# Fitting a minibinder to a mixed polar and nonpolar surface

A surface that mixes hydrocarbon side chains, charged groups and exposed backbone poses a chemical problem: a binder must displace water from the nonpolar parts without leaving the polar ones buried and unpaired. The site considered here belongs to 2-amino-4-hydroxy-6-hydroxymethyldihydropteridine pyrophosphokinase, an enzyme of folate biosynthesis, from Verrucomicrobiae.

Target sequence: MPTSTRPCGIALGSNLGDRAASLTRASDLLQAQFGAIRQSGLYATEPQNCPPGSPDYINAVVELDCGLEPEALLQATQTIERELGRTRTGIYGEPRTVDLDILYMGSLTHHSPSLTLPHPRLHLRRFVLLPLADIRPGLILPGQSMTVRELLDHLPSGEPEPELIATHW

Starting 70-residue minibinder: QRRRWTRADYEYYLRELARLVEAAADSPRGEHWAAWYEKLRRRFDAGEIDEFDQMLLQFLLEGVRDALAQ

Binder helix 3 lays F52, M55, L56, F59 and L60 across a helical target surface that includes L29, A32, I80 and L84, along with the acidic D28 and E83. Binder helix 2 presents R29, H32 and W36 to the target stretch from D28 to A36, which ends in a loop. Each mutant is made from, and compared with, the best design so far, called the current lead. All structures, and every gain, loss or tie described, are computational estimates rather than measurements.

## 1. W36N

If W36N is tested, it is predicted to come out behind the starting design. The tryptophan on helix 2 rests against target D28 and Q31, whereas asparagine finds no lasting partner. Although an amide can form hydrogen bonds, this one is probably too short to reach. W36 stays.

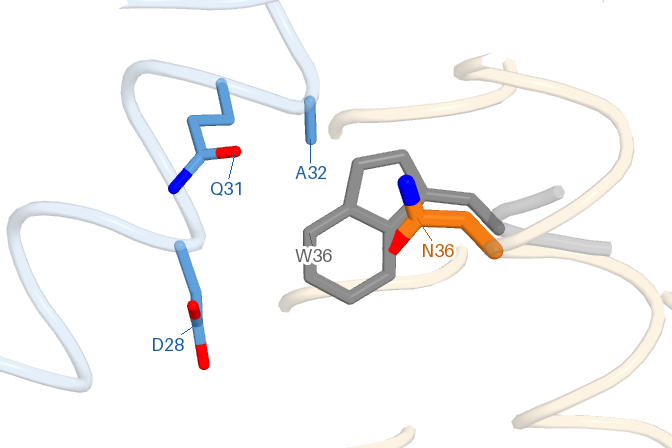
W36N beside target D28, Q31 and A32, with the old side chain in gray, the new one in orange and target residues in blue. In every panel, a dashed line is a polar contact in that particular model; the text goes by what most predictions agree on, which may be fewer bonds.

## 2. R29K/F52Q

It seems from the model that R29K/F52Q is unfavorable to binding. Lysine keeps arginine's hydrogen bond to the backbone of target F34 and exchanges the Q33 backbone for that of D65. On helix 3, phenylalanine covers target R25, D28, L29 and L84, but glutamine retains only R25. Lost packing against the leucines is a likely cause, though neither substitution is isolated.

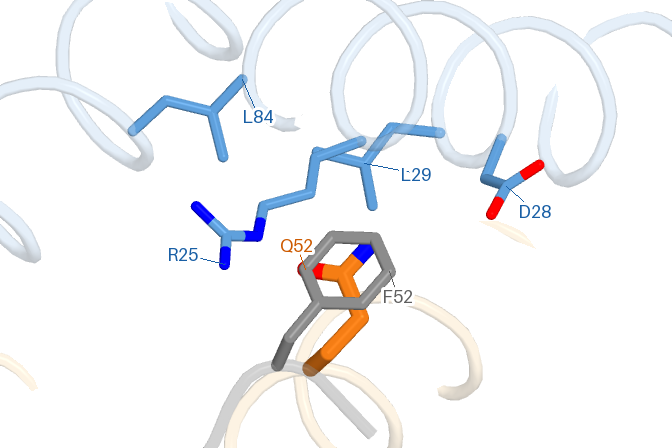
F52Q with target R25, D28, L29 and L84.

## 3. R29W/G63W

Within the binder, the R29W/G63W change greatly decreases predicted affinity, and no reliable bound arrangement emerges. It removes the arginine that bonds to the backbone of target Q33 and F34, and puts a large ring where glycine only grazes target A32 and Q33. Crowding by either tryptophan is plausible.

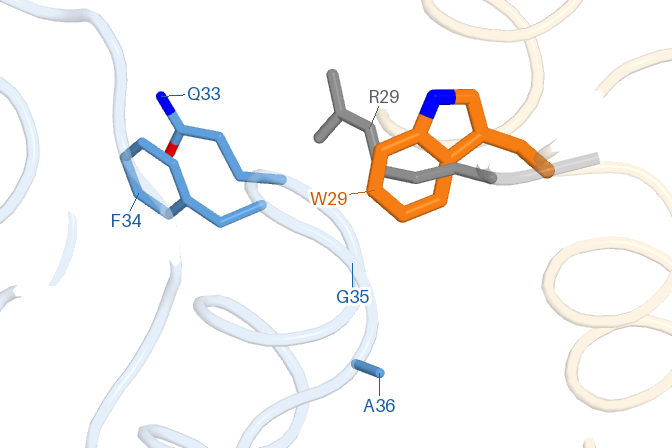
R29W with target Q33, F34, G35 and A36.

## 4. L56R/F59N

If L56R/F59N is made, the binder is expected to bind far worse. In the current lead, L56 lies against target D28, and F59 against target L29, I80 and E83. Arginine could in principle pair with D28, but the mutant's position is too uncertain to show this. Two polar replacements probably disrupt the nonpolar face of helix 3.

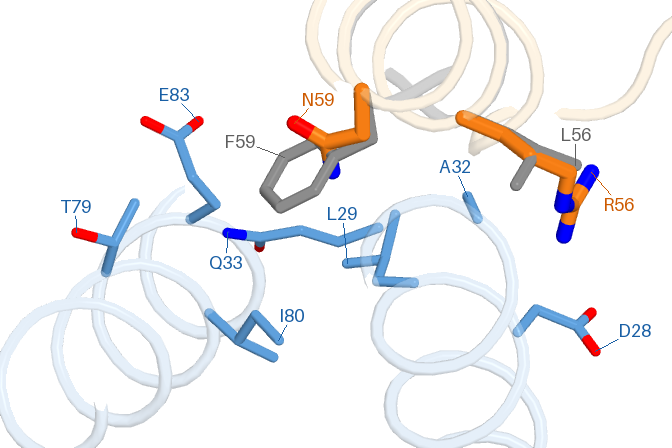
L56R/F59N overlaid on the earlier design's pose, with target D28, L29, I80 and E83.

## 5. K39R

If K39R is tested, its predicted binding should come out about level with the current lead. The lysine on helix 2 has no persistent target contact, while arginine forms a salt bridge with target D28. Ion pairs often repay little more than the cost of shedding water, which may explain the tie. K39 is retained.

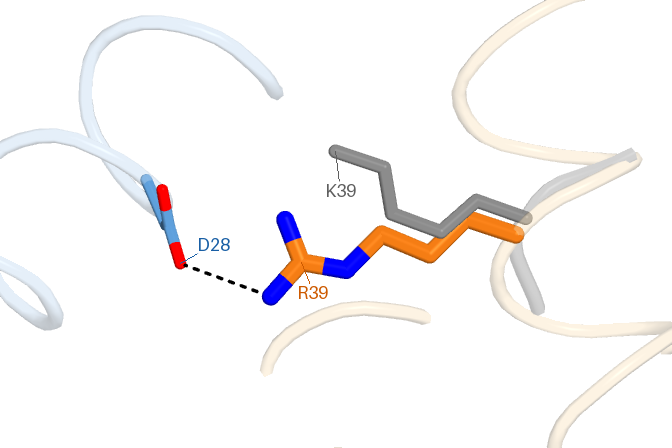
K39R with target D28.

## 6. H32S

It seems that H32S, placed in the current lead, is inconsequential for predicted binding. Histidine bonds to the backbone of target Q31 and touches Q31, G35 and A36; serine holds none of these. Elsewhere, binder R29 settles against target G35, and binder R2 loses its salt bridge to target E83. Histidine apparently contributes little net benefit, and the starting design remains the lead.

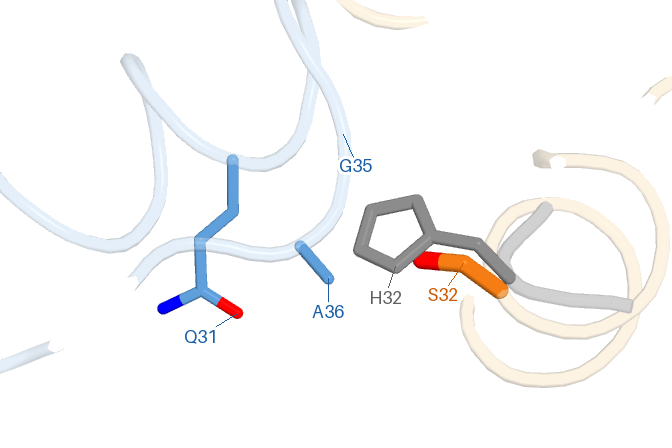
H32S with target Q31, G35 and A36.

## 7. R29Q/H32S

Within the binder, the R29Q/H32S change greatly increases predicted affinity. Glutamine gives up arginine's bonds to the backbone of target Q33 and F34 and rests on G35. Serine now lies against target G35 and A36, bonding to the A36 backbone, and binder W33 gains a hydrogen bond to the backbone of target A32.

Because H32S alone is neutral, R29Q makes the difference here, although it may need the serine to do so. Smaller side chains perhaps let helix 2 sit closer to the target loop. This mutant becomes the current lead.

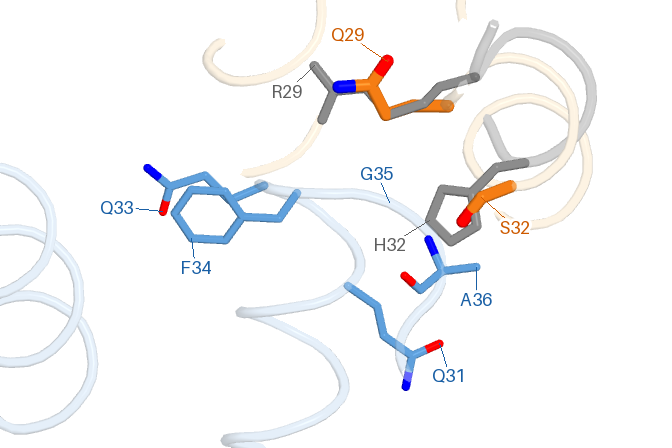
R29Q/H32S with target Q31, Q33, F34, G35 and A36.

## 8. Q29P

If Q29P is made, the binder is expected to bind about equally well. Glutamine's packing on target G35 gives way to a glancing contact with F34 and G35. This suggests that the preceding gain owes more to removing arginine than to glutamine's amide. Q29 stays.

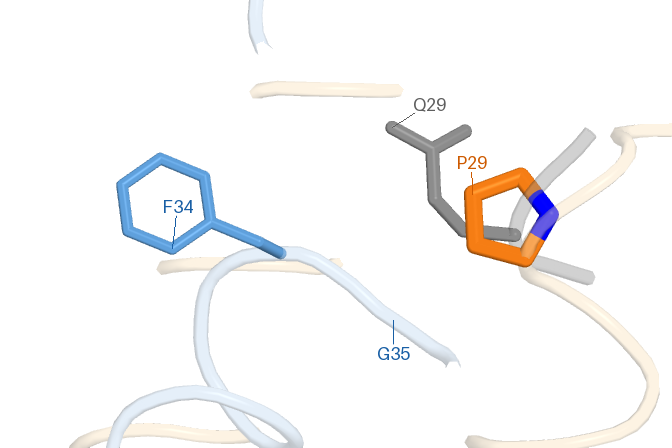
Q29P with target F34 and G35.

## 9. W36S

If W36S is tested, it is predicted to fall behind the current lead. Serine only brushes target Q31, where tryptophan covers both D28 and Q31. As with asparagine, a small polar group seems unable to replace the reach and surface of a ring.

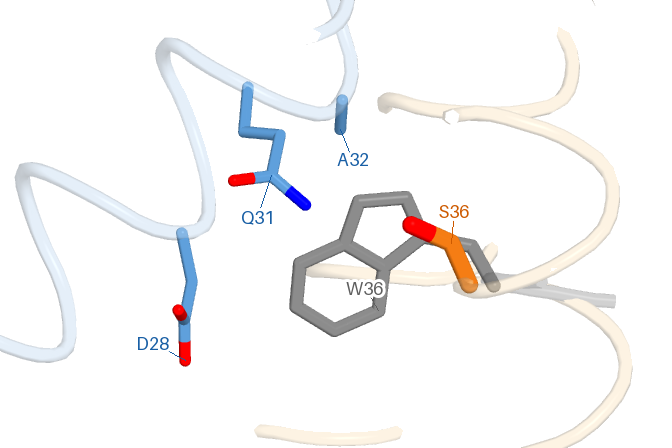
W36S with target D28, Q31 and A32.

## 10. S32R/M55K

It seems that S32R/M55K is highly unfavorable to modelled binding, leaving no trustworthy complex. The lead's S32 fits against target G35 and A36, while its M55 contacts target L29, E83 and T87. Arginine may be too large beside the loop, or lysine's charge may be costly near the leucine; the two effects cannot be separated.

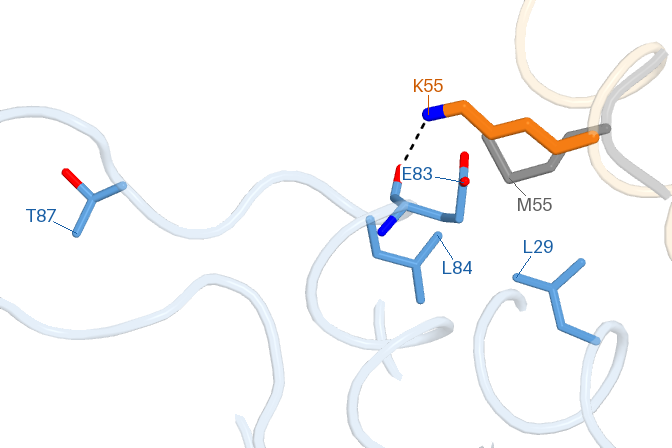
M55K with target L29, E83, L84 and T87.

## 11. P28R

Within the binder, the P28R change increases computed affinity. This loop proline has no regular target partner, and arginine makes only faint contact with target T5, F34 and D65. Attraction to the acidic D65 or altered loop flexibility could contribute, but such slight contacts do not explain the gain. R28 is carried forward.

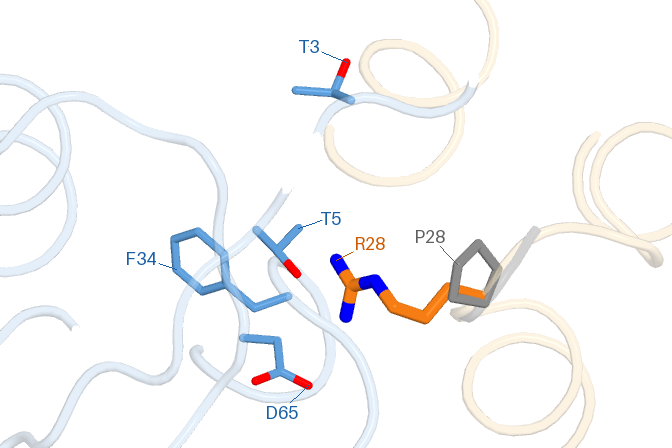
P28R with target T3, T5, F34 and D65.

## 12. M55N/F59V

If M55N/F59V is made, the binder is expected to bind far worse, and it cannot be placed with confidence. Binder M55 and F59 together cover target L29 and E83, with the ring also reaching I80. Both replacements are shorter and asparagine is polar, so this patch is probably left poorly filled.

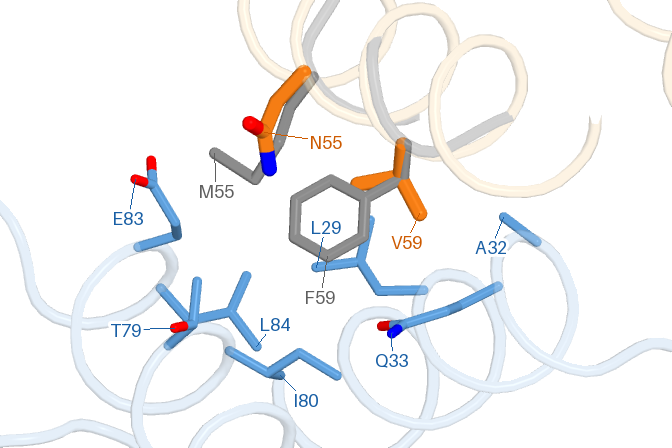
M55N/F59V overlaid on the earlier design's pose, with target L29, I80, E83 and L84.

## 13. F52E

If F52E is tested, it is predicted to come out far behind the current lead. Phenylalanine lies across target R25, D28 and L29, whereas the mutant has no well-defined binding mode. This single substitution shows that position 52 matters in its own right. Lost ring packing and a negative charge near D28 probably outweigh any attraction to R25.

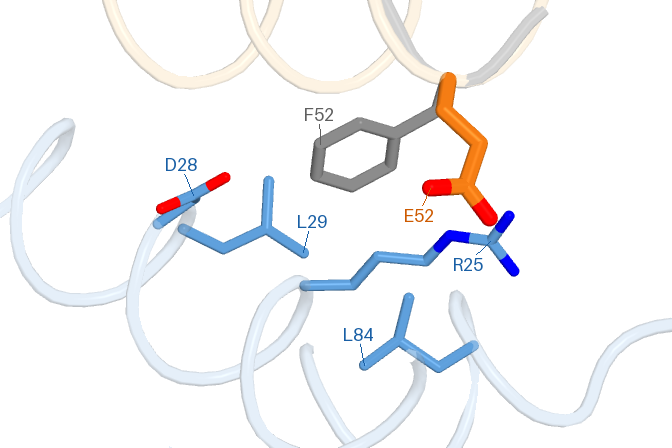
F52E overlaid on the earlier design's pose, with target R25, D28, L29 and L84.

## 14. S32N/F59M

It seems that S32N/F59M is strongly unfavorable to predicted binding. Asparagine keeps target G35 and bonds to the Q31 backbone, but loses A36. Methionine keeps target L29 but loses the ring's contacts with I80 and E83. Binder Q29 gains a bond to the target G35 backbone, while binder W33 and L56 lose their hold on target A32 and D28, respectively. Either substitution could be shifting the fit.

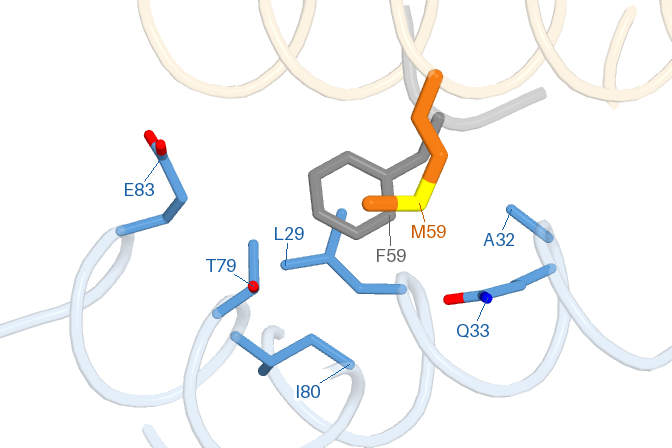
F59M with target L29, I80, E83 and their neighbors.

## 15. W36Y/Q58R

Within the binder, the W36Y/Q58R change increases predicted affinity. Tyrosine preserves ring packing on target D28 and Q31 and adds hydrogen bonds to them. On helix 3, arginine replaces an unengaged glutamine and forms a salt bridge with target E83. Both plausibly complement the site's polar groups without sacrificing packing, but neither can be credited alone. The pair joins the current lead.

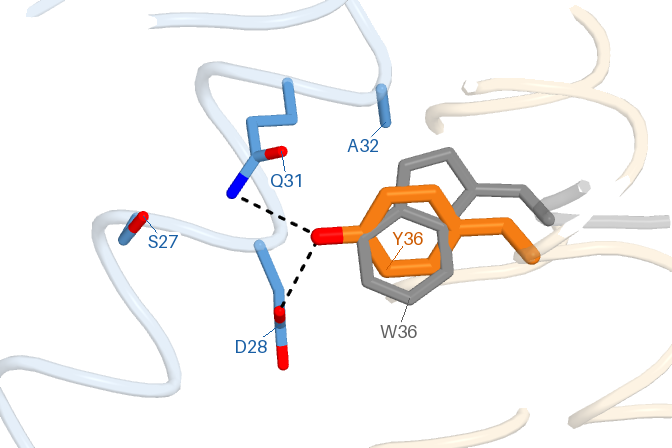
W36Y with target S27, D28, Q31 and A32.

## 16. R28P/M55K

If R28P/M55K is made, the binder is expected to bind worse. Restoring proline removes the faint contacts with target T5, F34 and D65. Lysine trades methionine's packing on target L29 and E83 for a bond to the E83 backbone, and binder R2 moves away from target R86. Since R28P undoes an earlier gain, lysine cannot be assigned all the blame. The lead is unchanged.

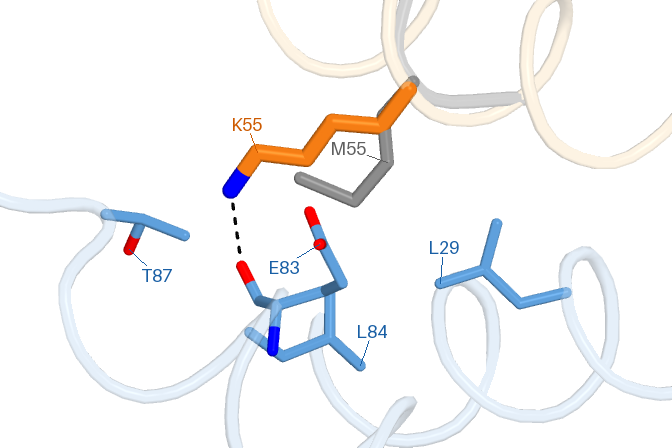
M55K with target L29, E83, L84 and T87.

## The resulting design

The best design overall is mutant 15, which carries P28R/R29Q/H32S/W36Y/Q58R. It is predicted to bind far better than the starting design, with a confidently modelled interface.

Final sequence: QRRRWTRADYEYYLRELARLVEAAADSRQGESWAAYYEKLRRRFDAGEIDEFDQMLLRFLLEGVRDALAQ

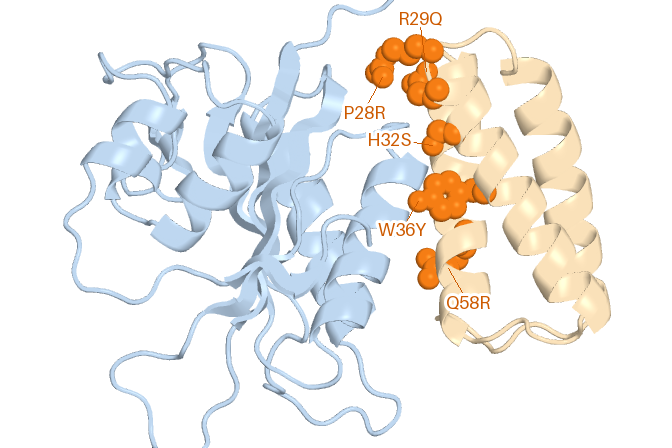
The final complex, with the target in pale blue, the binder in pale orange and side chains that differ from the start as orange spheres.

## What this target wants from a binder

The predictions favor a nonpolar face on binder helix 3, with phenylalanines at 52 and 59, methionine at 55 and leucines at 56 and 60, covering target L29, A32, I80 and L84. The evidence is most direct for position 52; positions 55, 56 and 59 change only in double mutants, and 60 is untested.

On helix 2, they favor an aromatic ring at 36 against target D28 and Q31. Beside the target loop, they favor serine at 32 together with glutamine or proline at 29, an arrangement in which binder W33 reaches the target backbone. Arginine at binder position 28 is also preferred, as is tyrosine at 36 combined with arginine at 58 opposite target E83.

The predictions argue against small polar residues at binder position 36, paired tryptophans at 29 and 63, and shortening or charging the nonpolar face of helix 3. They favor polar contacts that supplement this packing, although an extra salt bridge alone does not guarantee a gain.